The target is a bacterial four-helix bundle protein, and the binder is a nanobody. The site lies on the target's helices, where nonpolar side chains sit among charged ones.

Target sequence: MMDEKDNLIVAKSYQFALMIIELYKFLSDNKREYVLSKQLLRSGTSIGANVDEAQAAISKKDFVSKMSIASKEARESKYWLLLLKDSGYIDNNKSKVKVLLHEIDSIIKILTSIVKTGQNNGK

Starting nanobody: QVQLVESGGGLVQAGGSLRLSCAASGYTSSIHIAGWFRQAPGKEREGVAAMYWATGSALYADSVKGRFTISRDKGKNTVYLQMDSLKPEDTATYYCAAVLKGPGGQISLHWGQGTQVTVSS

Predicted complex (target, then binder):
């Protein structure tokens, strides 16, 4: 049975991926921005992909490895989001942008905790 | 060239059901995520349901949980949305979307042209 943090990160990483797909469409259609937003699309959808693969992990080491990759992708996604915000492509006043920034911070915290717990408990 | 073709939309009474289909063709990459988005007039497009293609793991918007089911047929490269207990609030144009992942991590997003779903009171 998945533990509560595992269930939470599965849901959050999926929701984040959907929001990134929506943001990519907005940036490409309305801002003609394709470079930073494509990087964000790749990294942002990869978080959940690695979390999903971890649910079928064959060992504790494999699980921690997949979650560590998800954590790396989450930090990269935050970097692209901040660049898009600070370069003026996304509007700080839009509620969806605030939600995305809050969610990526939450995702990073959860993944950091999962990886730390996995490293302490297993080989 | 990649094509996503939706079908199954229409007019239905509240409480009714519809099944949407989205067939993908013309791709040389693998499907990474496939899903459904919807857009009502005057509103922003929103995610409804999505699925990681390899595992079949699904996620739903809170507003449709328990009423909508996303599924796939890998042999037909088709994603479905079964919509039960439809409400007038579900009235929207429904779009199929696919994120493709190629060799070397190349990524692309493709949209269908949309199918109208209208739920009358």
């Amino acid at each position: 049975m998945m533990d509560e943090k595992d269930n939470l990160i599965v849901a959050k990483s999926y929701q984040f991926a959907l929001m990134i797909i929506e943001l990519y469409k907005f940036l490409s259609d309305n801002k003609r921005e394709y470079v930073l937003s494509k990087q964000l699309l790749r990294s942002g959808t990869s978080i959940g992909a690695n979390v999903d693969e971890a649910q079928a992990a064959i060992s504790k080491k494999d699980f921690v490895s997949k979650m560590s990759i998800a954590s790396k992708e989450a930090r990269e996604s935050k970097y692209w989001l901040l660049l898009l915000k600070d370069s003026g492509y996304i509007d700080n006043n839009k509620s969806k942008v605030k939600v995305l920034l809050h969610e990526i911070d939450s995702i990073i915290k959860i993944l950091t905790s999962i990886v730390k717990t996995g490293q302490n408990n297993g080989k | 060239q990649v094509q996503l073709v939706e079908s199954g939309g229409g007019l239905v009474q509240a409480g009714g059901s519809l099944r949407l289909s989205c067939a993908a063709s013309g791709y040389t990459s693998s499907i990474h995520i496939a899903g459904w988005f919807r857009q009502a007039p005057g509103k922003e497009r929103e995610g409804v349901a999505a699925m990681y293609w390899a595992t079949g793991s699904a996620l739903y918007a809170d507003s449709v949980k328990g009423r909508f089911t996303i599924s796939r047929d890998k042999g037909k490269n088709t994603v479905y949305l079964q919509m039960d207990s439809l409400k007038p609030e579900d009235t929207a144009t429904y779009y199929c979307a696919a994120v493709l992942k190629g060799p070397g991590g190349q990524i692309s997003l493709h949209w269908g042209q949309g199918t109208q779903v209208t739920v009358s009171s």

Residues are numbered sequentially along each chain, without an antibody numbering scheme. One part of the site runs from target V10 to K25, and another from K38 to A56, with K96 also contributing. The nanobody engages this surface through its CDR loops and framework. Each design is compared with the template, the best sequence up to that point. All structures and outcomes here are computed, and none has been tested experimentally.

The first swap is Y52F, in CDR2. Binder Y52 rests against target Y14, G48, A49 and D52 and hydrogen bonds to the T45 backbone. The predicted verdict is strongly destabilizing for binding. No reliable complex emerges. Only a hydroxyl has been removed, which suggests that its hydrogen bond or added reach matters.

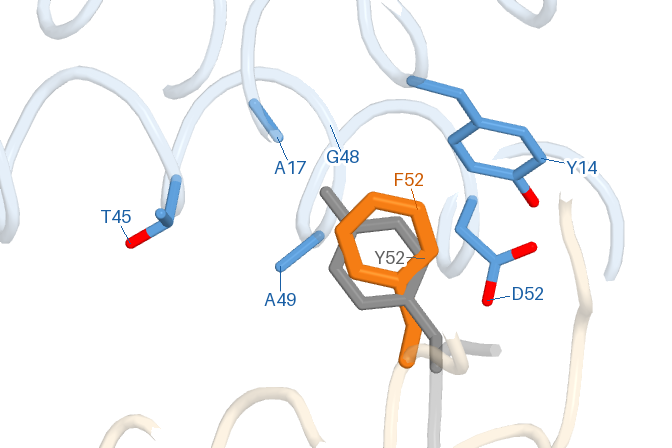
Y52F near target Y14, T45 and D52, with the old side chain gray, the new one orange and target residues blue. Here and below, any dashes link polar atoms that lie close in one sampled model; the text goes by what most predictions agree on, which may be fewer bonds.

H32Y replaces a CDR1 histidine that only grazes target T45 and A49. For this binder, the swap is predicted to hinder binding. The nanobody cannot be placed with confidence, perhaps because tyrosine is too long for the space beside the helix.

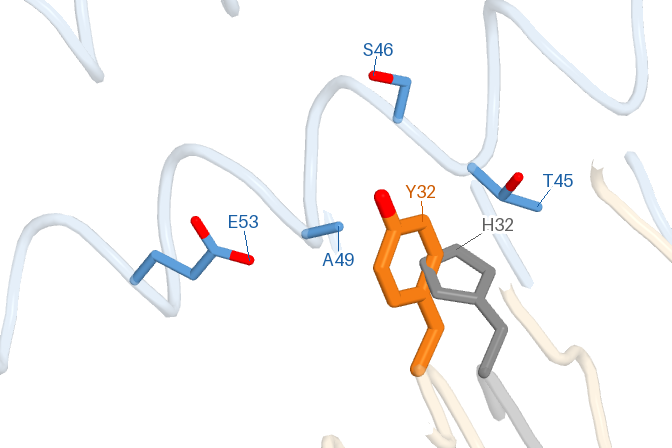
H32Y beside target T45, S46, A49 and E53.

Y52M returns to the tyrosine lying over target G48 and A49. Should it be adopted, the target is expected to be held far more weakly. The binding geometry is again uncertain. A flexible methionine probably cannot replace a flat ring against these small residues.

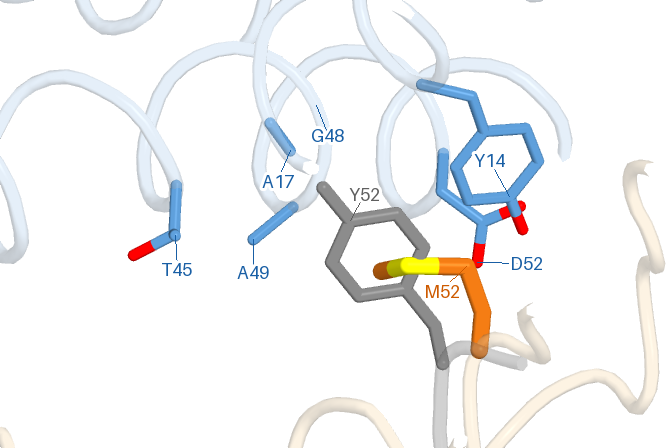
Y52M among target Y14, T45, G48, A49 and D52.

Y52K puts a positive charge in place of the same ring, which borders target D52. The computed effect is severely destabilizing, with no dependable pose. Any attraction to the aspartate seems insufficient to offset losing the ring and bringing charge onto a largely nonpolar patch.

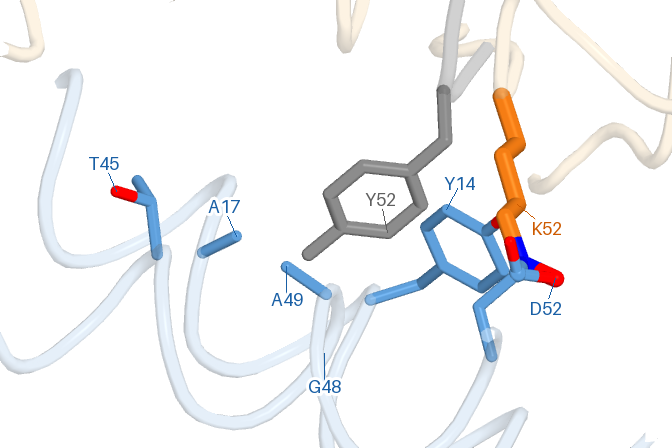
Y52K with target A17, G48, A49 and D52.

I107V shortens a CDR3 residue that leans on target R42. Here the swap is predicted to help binding, and it enters the template. V107 touches both L41 and R42, and binder V99 now also reaches L41. The smaller side chain plausibly lets the loop settle closer.

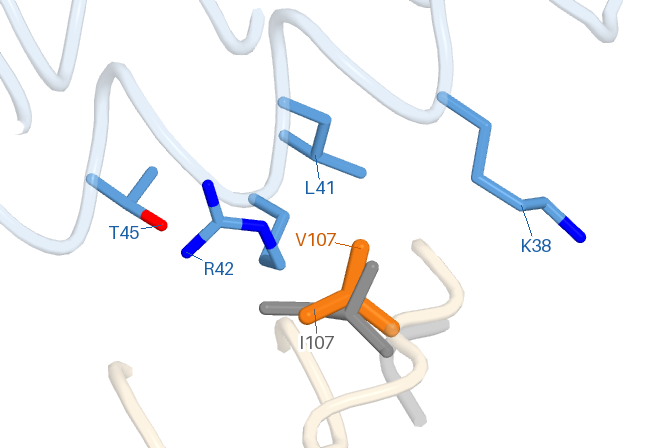
I107V next to target K38, L41, R42 and T45.

The next design is A50V+V107I. In the template, CDR2 residue A50 contacts target Y14 and shares a backbone hydrogen bond with it, while V107 meets L41 and R42. With this pair, the modelled grip is much weaker. V50 touches Y14 and L18 without that bond, and I107 trades L41 for K38. Binder I33 gains T45, but V99 leaves L41 and H32 loses a hydrogen bond to the T45 backbone. Added bulk may displace the loops, although this design cannot divide the blame.

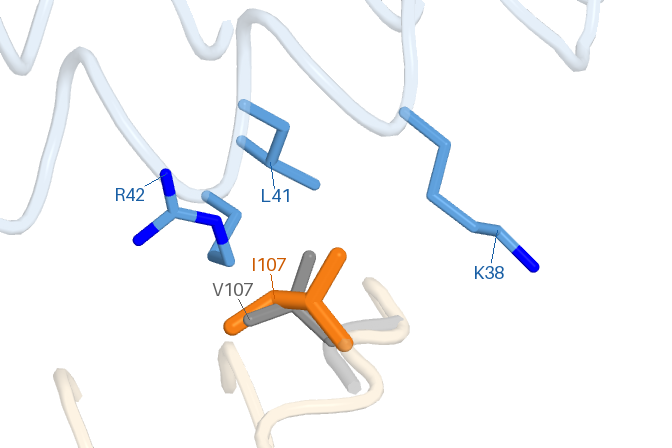
V107I beside target K38, L41 and R42.

T55N alters a CDR2 threonine that both presses against target D52 and hydrogen bonds to it. The swap is predicted to be strongly destabilizing. N55 keeps a hydrogen bond but loses the packing, and V99 slips off L41 while I33 picks up T45. Polar contact alone appears inadequate here.

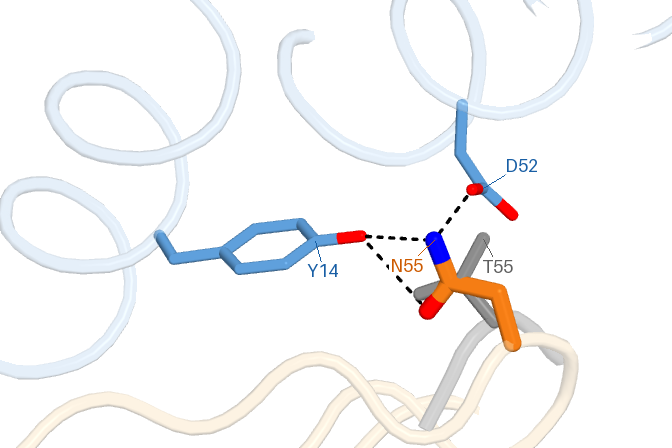
T55N near target Y14 and D52, with the old binder overlaid on the new pose.

T55R exchanges the same threonine, still against target D52, for arginine. This change helps binding in the prediction and is carried forward. R55 forms a salt bridge with D52, hydrogen bonds to its backbone, and lies along D52, E53 and A56. A long, positive side chain probably suits this acidic stretch by supplying both packing and complementary charge.

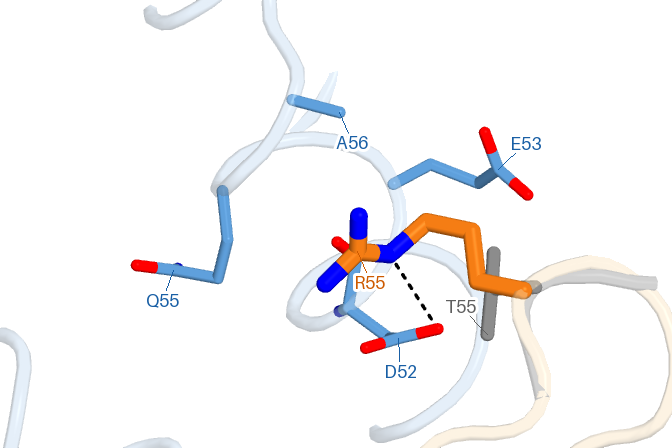
T55R with target D52, E53, Q55 and A56.

Y52W+L59K changes two CDR2 residues. Binder Y52 now covers target Y14, G48 and A49 and hydrogen bonds to the backbone at T45 and A49, while L59 touches Y14 and Q15. Should both be adopted, the target is predicted to be held more tightly, so both join the template. W52 spreads across A17, T45, G48, A49 and D52 without the tyrosine's hydrogen bonds. K59 stays on Y14 and adds a backbone hydrogen bond, while binder G47 loses its own to E22. The broader ring may compensate for the missing hydroxyl where phenylalanine could not, but neither swap can be credited separately.

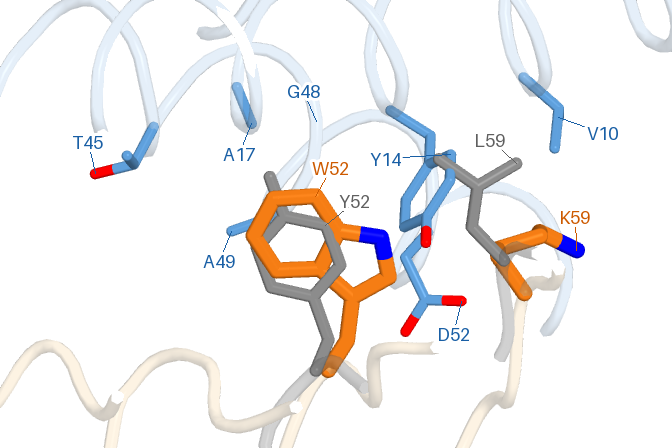
Y52W+L59K around target Y14, A17, T45, G48, A49 and D52.

K59D reverses the charge of the new lysine lying against target Y14. The computed verdict is destabilizing for binding. D59 retains both the packing and the backbone hydrogen bond, so the contacts do not explain the loss. Negative charge may simply be less welcome here.

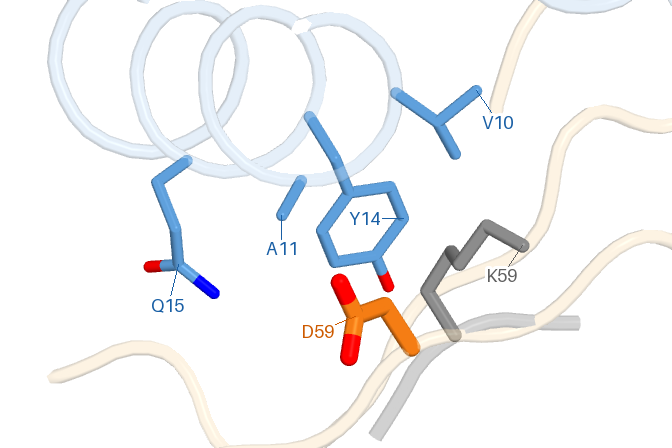
K59D near target V10, A11, Y14 and Q15.

In S57T+L109R, the CDR2 serine being replaced hydrogen bonds to target D52, and the CDR3 leucine rests on I21 and Y24. The pair is predicted to hinder binding greatly. The nanobody adopts a different pose, in which T57 has no stable partner and R109 touches M2 and hydrogen bonds to the Q55 backbone. Arginine likely fits poorly on the leucine's hydrophobic patch, though the threonine may also contribute.

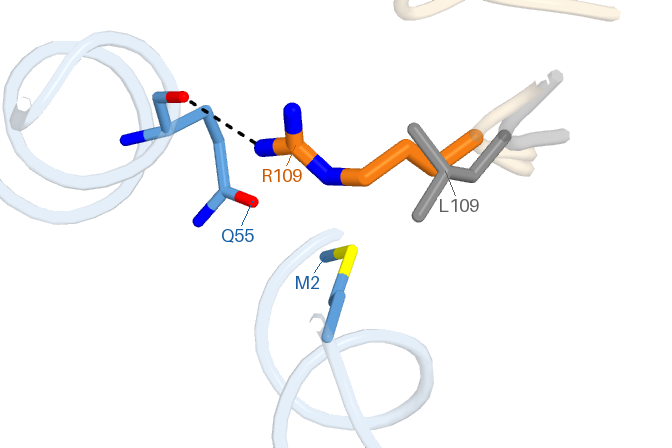
L109R with target M2 and Q55, the old binder being superimposed on the new pose.

A50V now appears alone, replacing the alanine that contacts target Y14 and shares its backbone hydrogen bond. If it is adopted, a weaker hold is expected. As before, V50 reaches L18 and I33 gains T45, but the bond to Y14 disappears, as does that from H32 to the T45 backbone. The repeated pattern suggests that valine itself nudges the interface out of register.

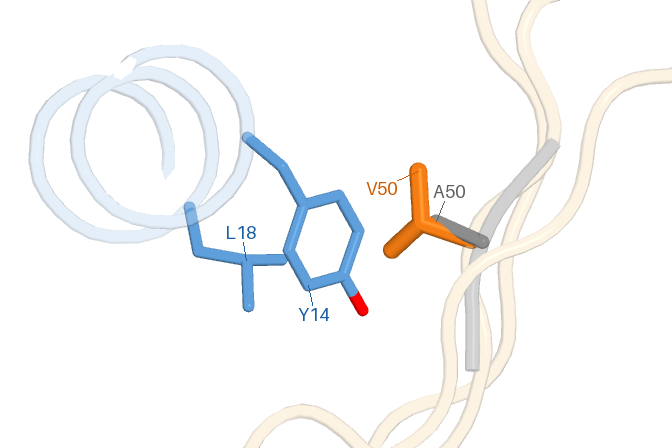
A50V against target Y14 and L18.

H32Y is revisited in the current template, where the histidine touches target T45 and hydrogen bonds to its side chain and backbone. The prediction is strongly destabilizing. Y32 bonds to the backbone at T45 and S46 and contacts T45 and A49, while I33 gains T45 and G47 regains E22. However, binder W52 loses T45, and the histidine's bond to that side chain is gone. The larger ring may crowd this region despite the new contacts.

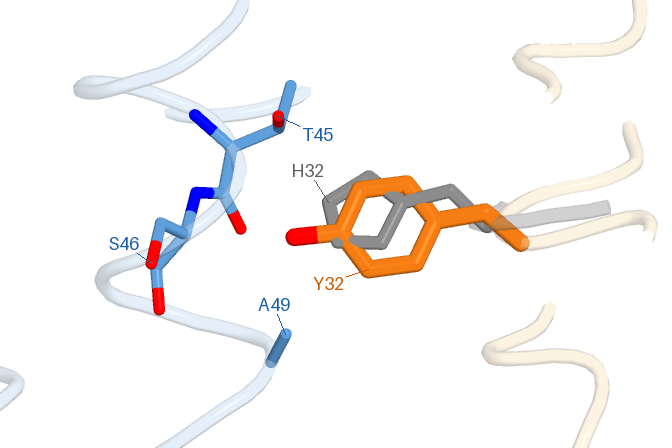
H32Y alongside target T45, S46 and A49.

S57T+V99D replaces the serine bonded to target D52 and a CDR3 valine seated on I21. Together they are predicted to impair binding severely, and no credible pose results. Burying a carboxylate against isoleucine is a plausible cause, but S57T is never examined alone.

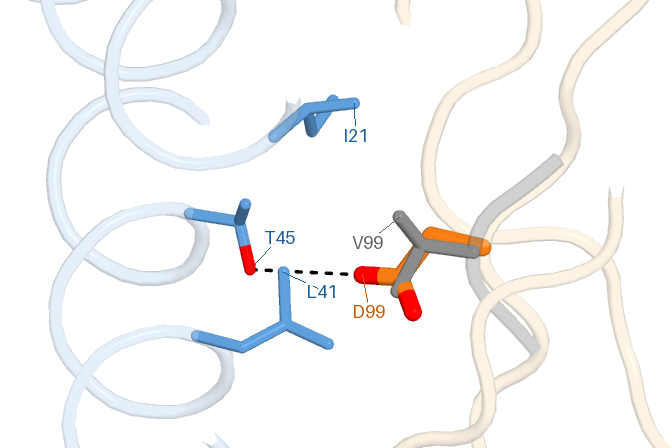
V99D near target I21, L41 and T45.

A50D+G105K introduces charges at the alanine against target Y14 and at a CDR3 glycine that just brushes R42. Should these swaps be adopted, the expected hold is far weaker. The complex is too uncertain to assign contacts. Aspartate may be too bulky and polar beside Y14, and lysine could repel R42 or stiffen the loop; the effects cannot be separated.

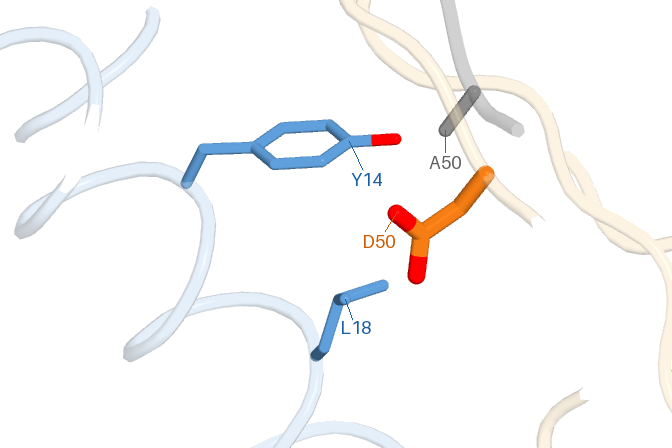
A50D beside target Y14 and L18.

The best design overall carries Y52W+T55R+L59K+I107V. Its modelled interface is confident, and it is predicted to bind far better than the starting nanobody.

Final sequence: QVQLVESGGGLVQAGGSLRLSCAASGYTSSIHIAGWFRQAPGKEREGVAAMWWARGSAKYADSVKGRFTISRDKGKNTVYLQMDSLKPEDTATYYCAAVLKGPGGQVSLHWGQGTQVTVSS

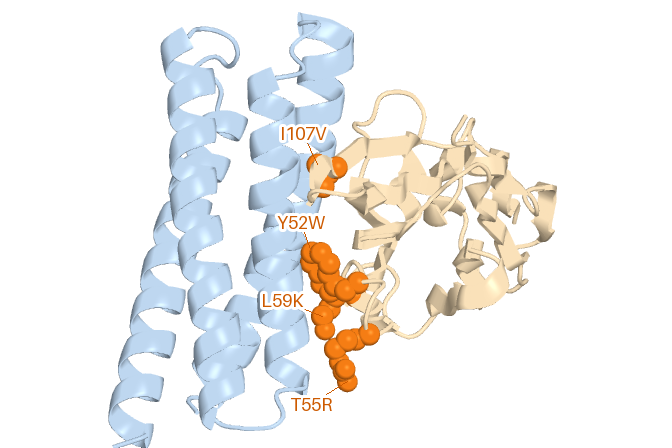
The whole final complex, with the target pale blue, the binder pale orange and side chains differing from the start as orange spheres.

For this target, the predictions favor a broad aromatic at binder position 52, covering target G48 and A49: tyrosine, or tryptophan as tested together with K59. They favor arginine at 55, which in the final model lies along E53 and A56 without its earlier salt bridge, while binder S57 bonds to D52. Compact residues are preferred elsewhere: histidine at 32 against T45, alanine at 50 against Y14, and valine at 107 against L41 and R42. Binder F37, V99, L109 and W111 provide hydrophobic cover around target I21, and binder E44 pairs with K96, although the framework contacts were never varied. The predictions discourage phenylalanine, methionine or lysine at 52, added bulk at 32, 50 or 107, asparagine at 55 and aspartate at 59. Less certainly, since the evidence comes from paired swaps, they also discourage charge at 50, 99, 105 and 109 and threonine at 57.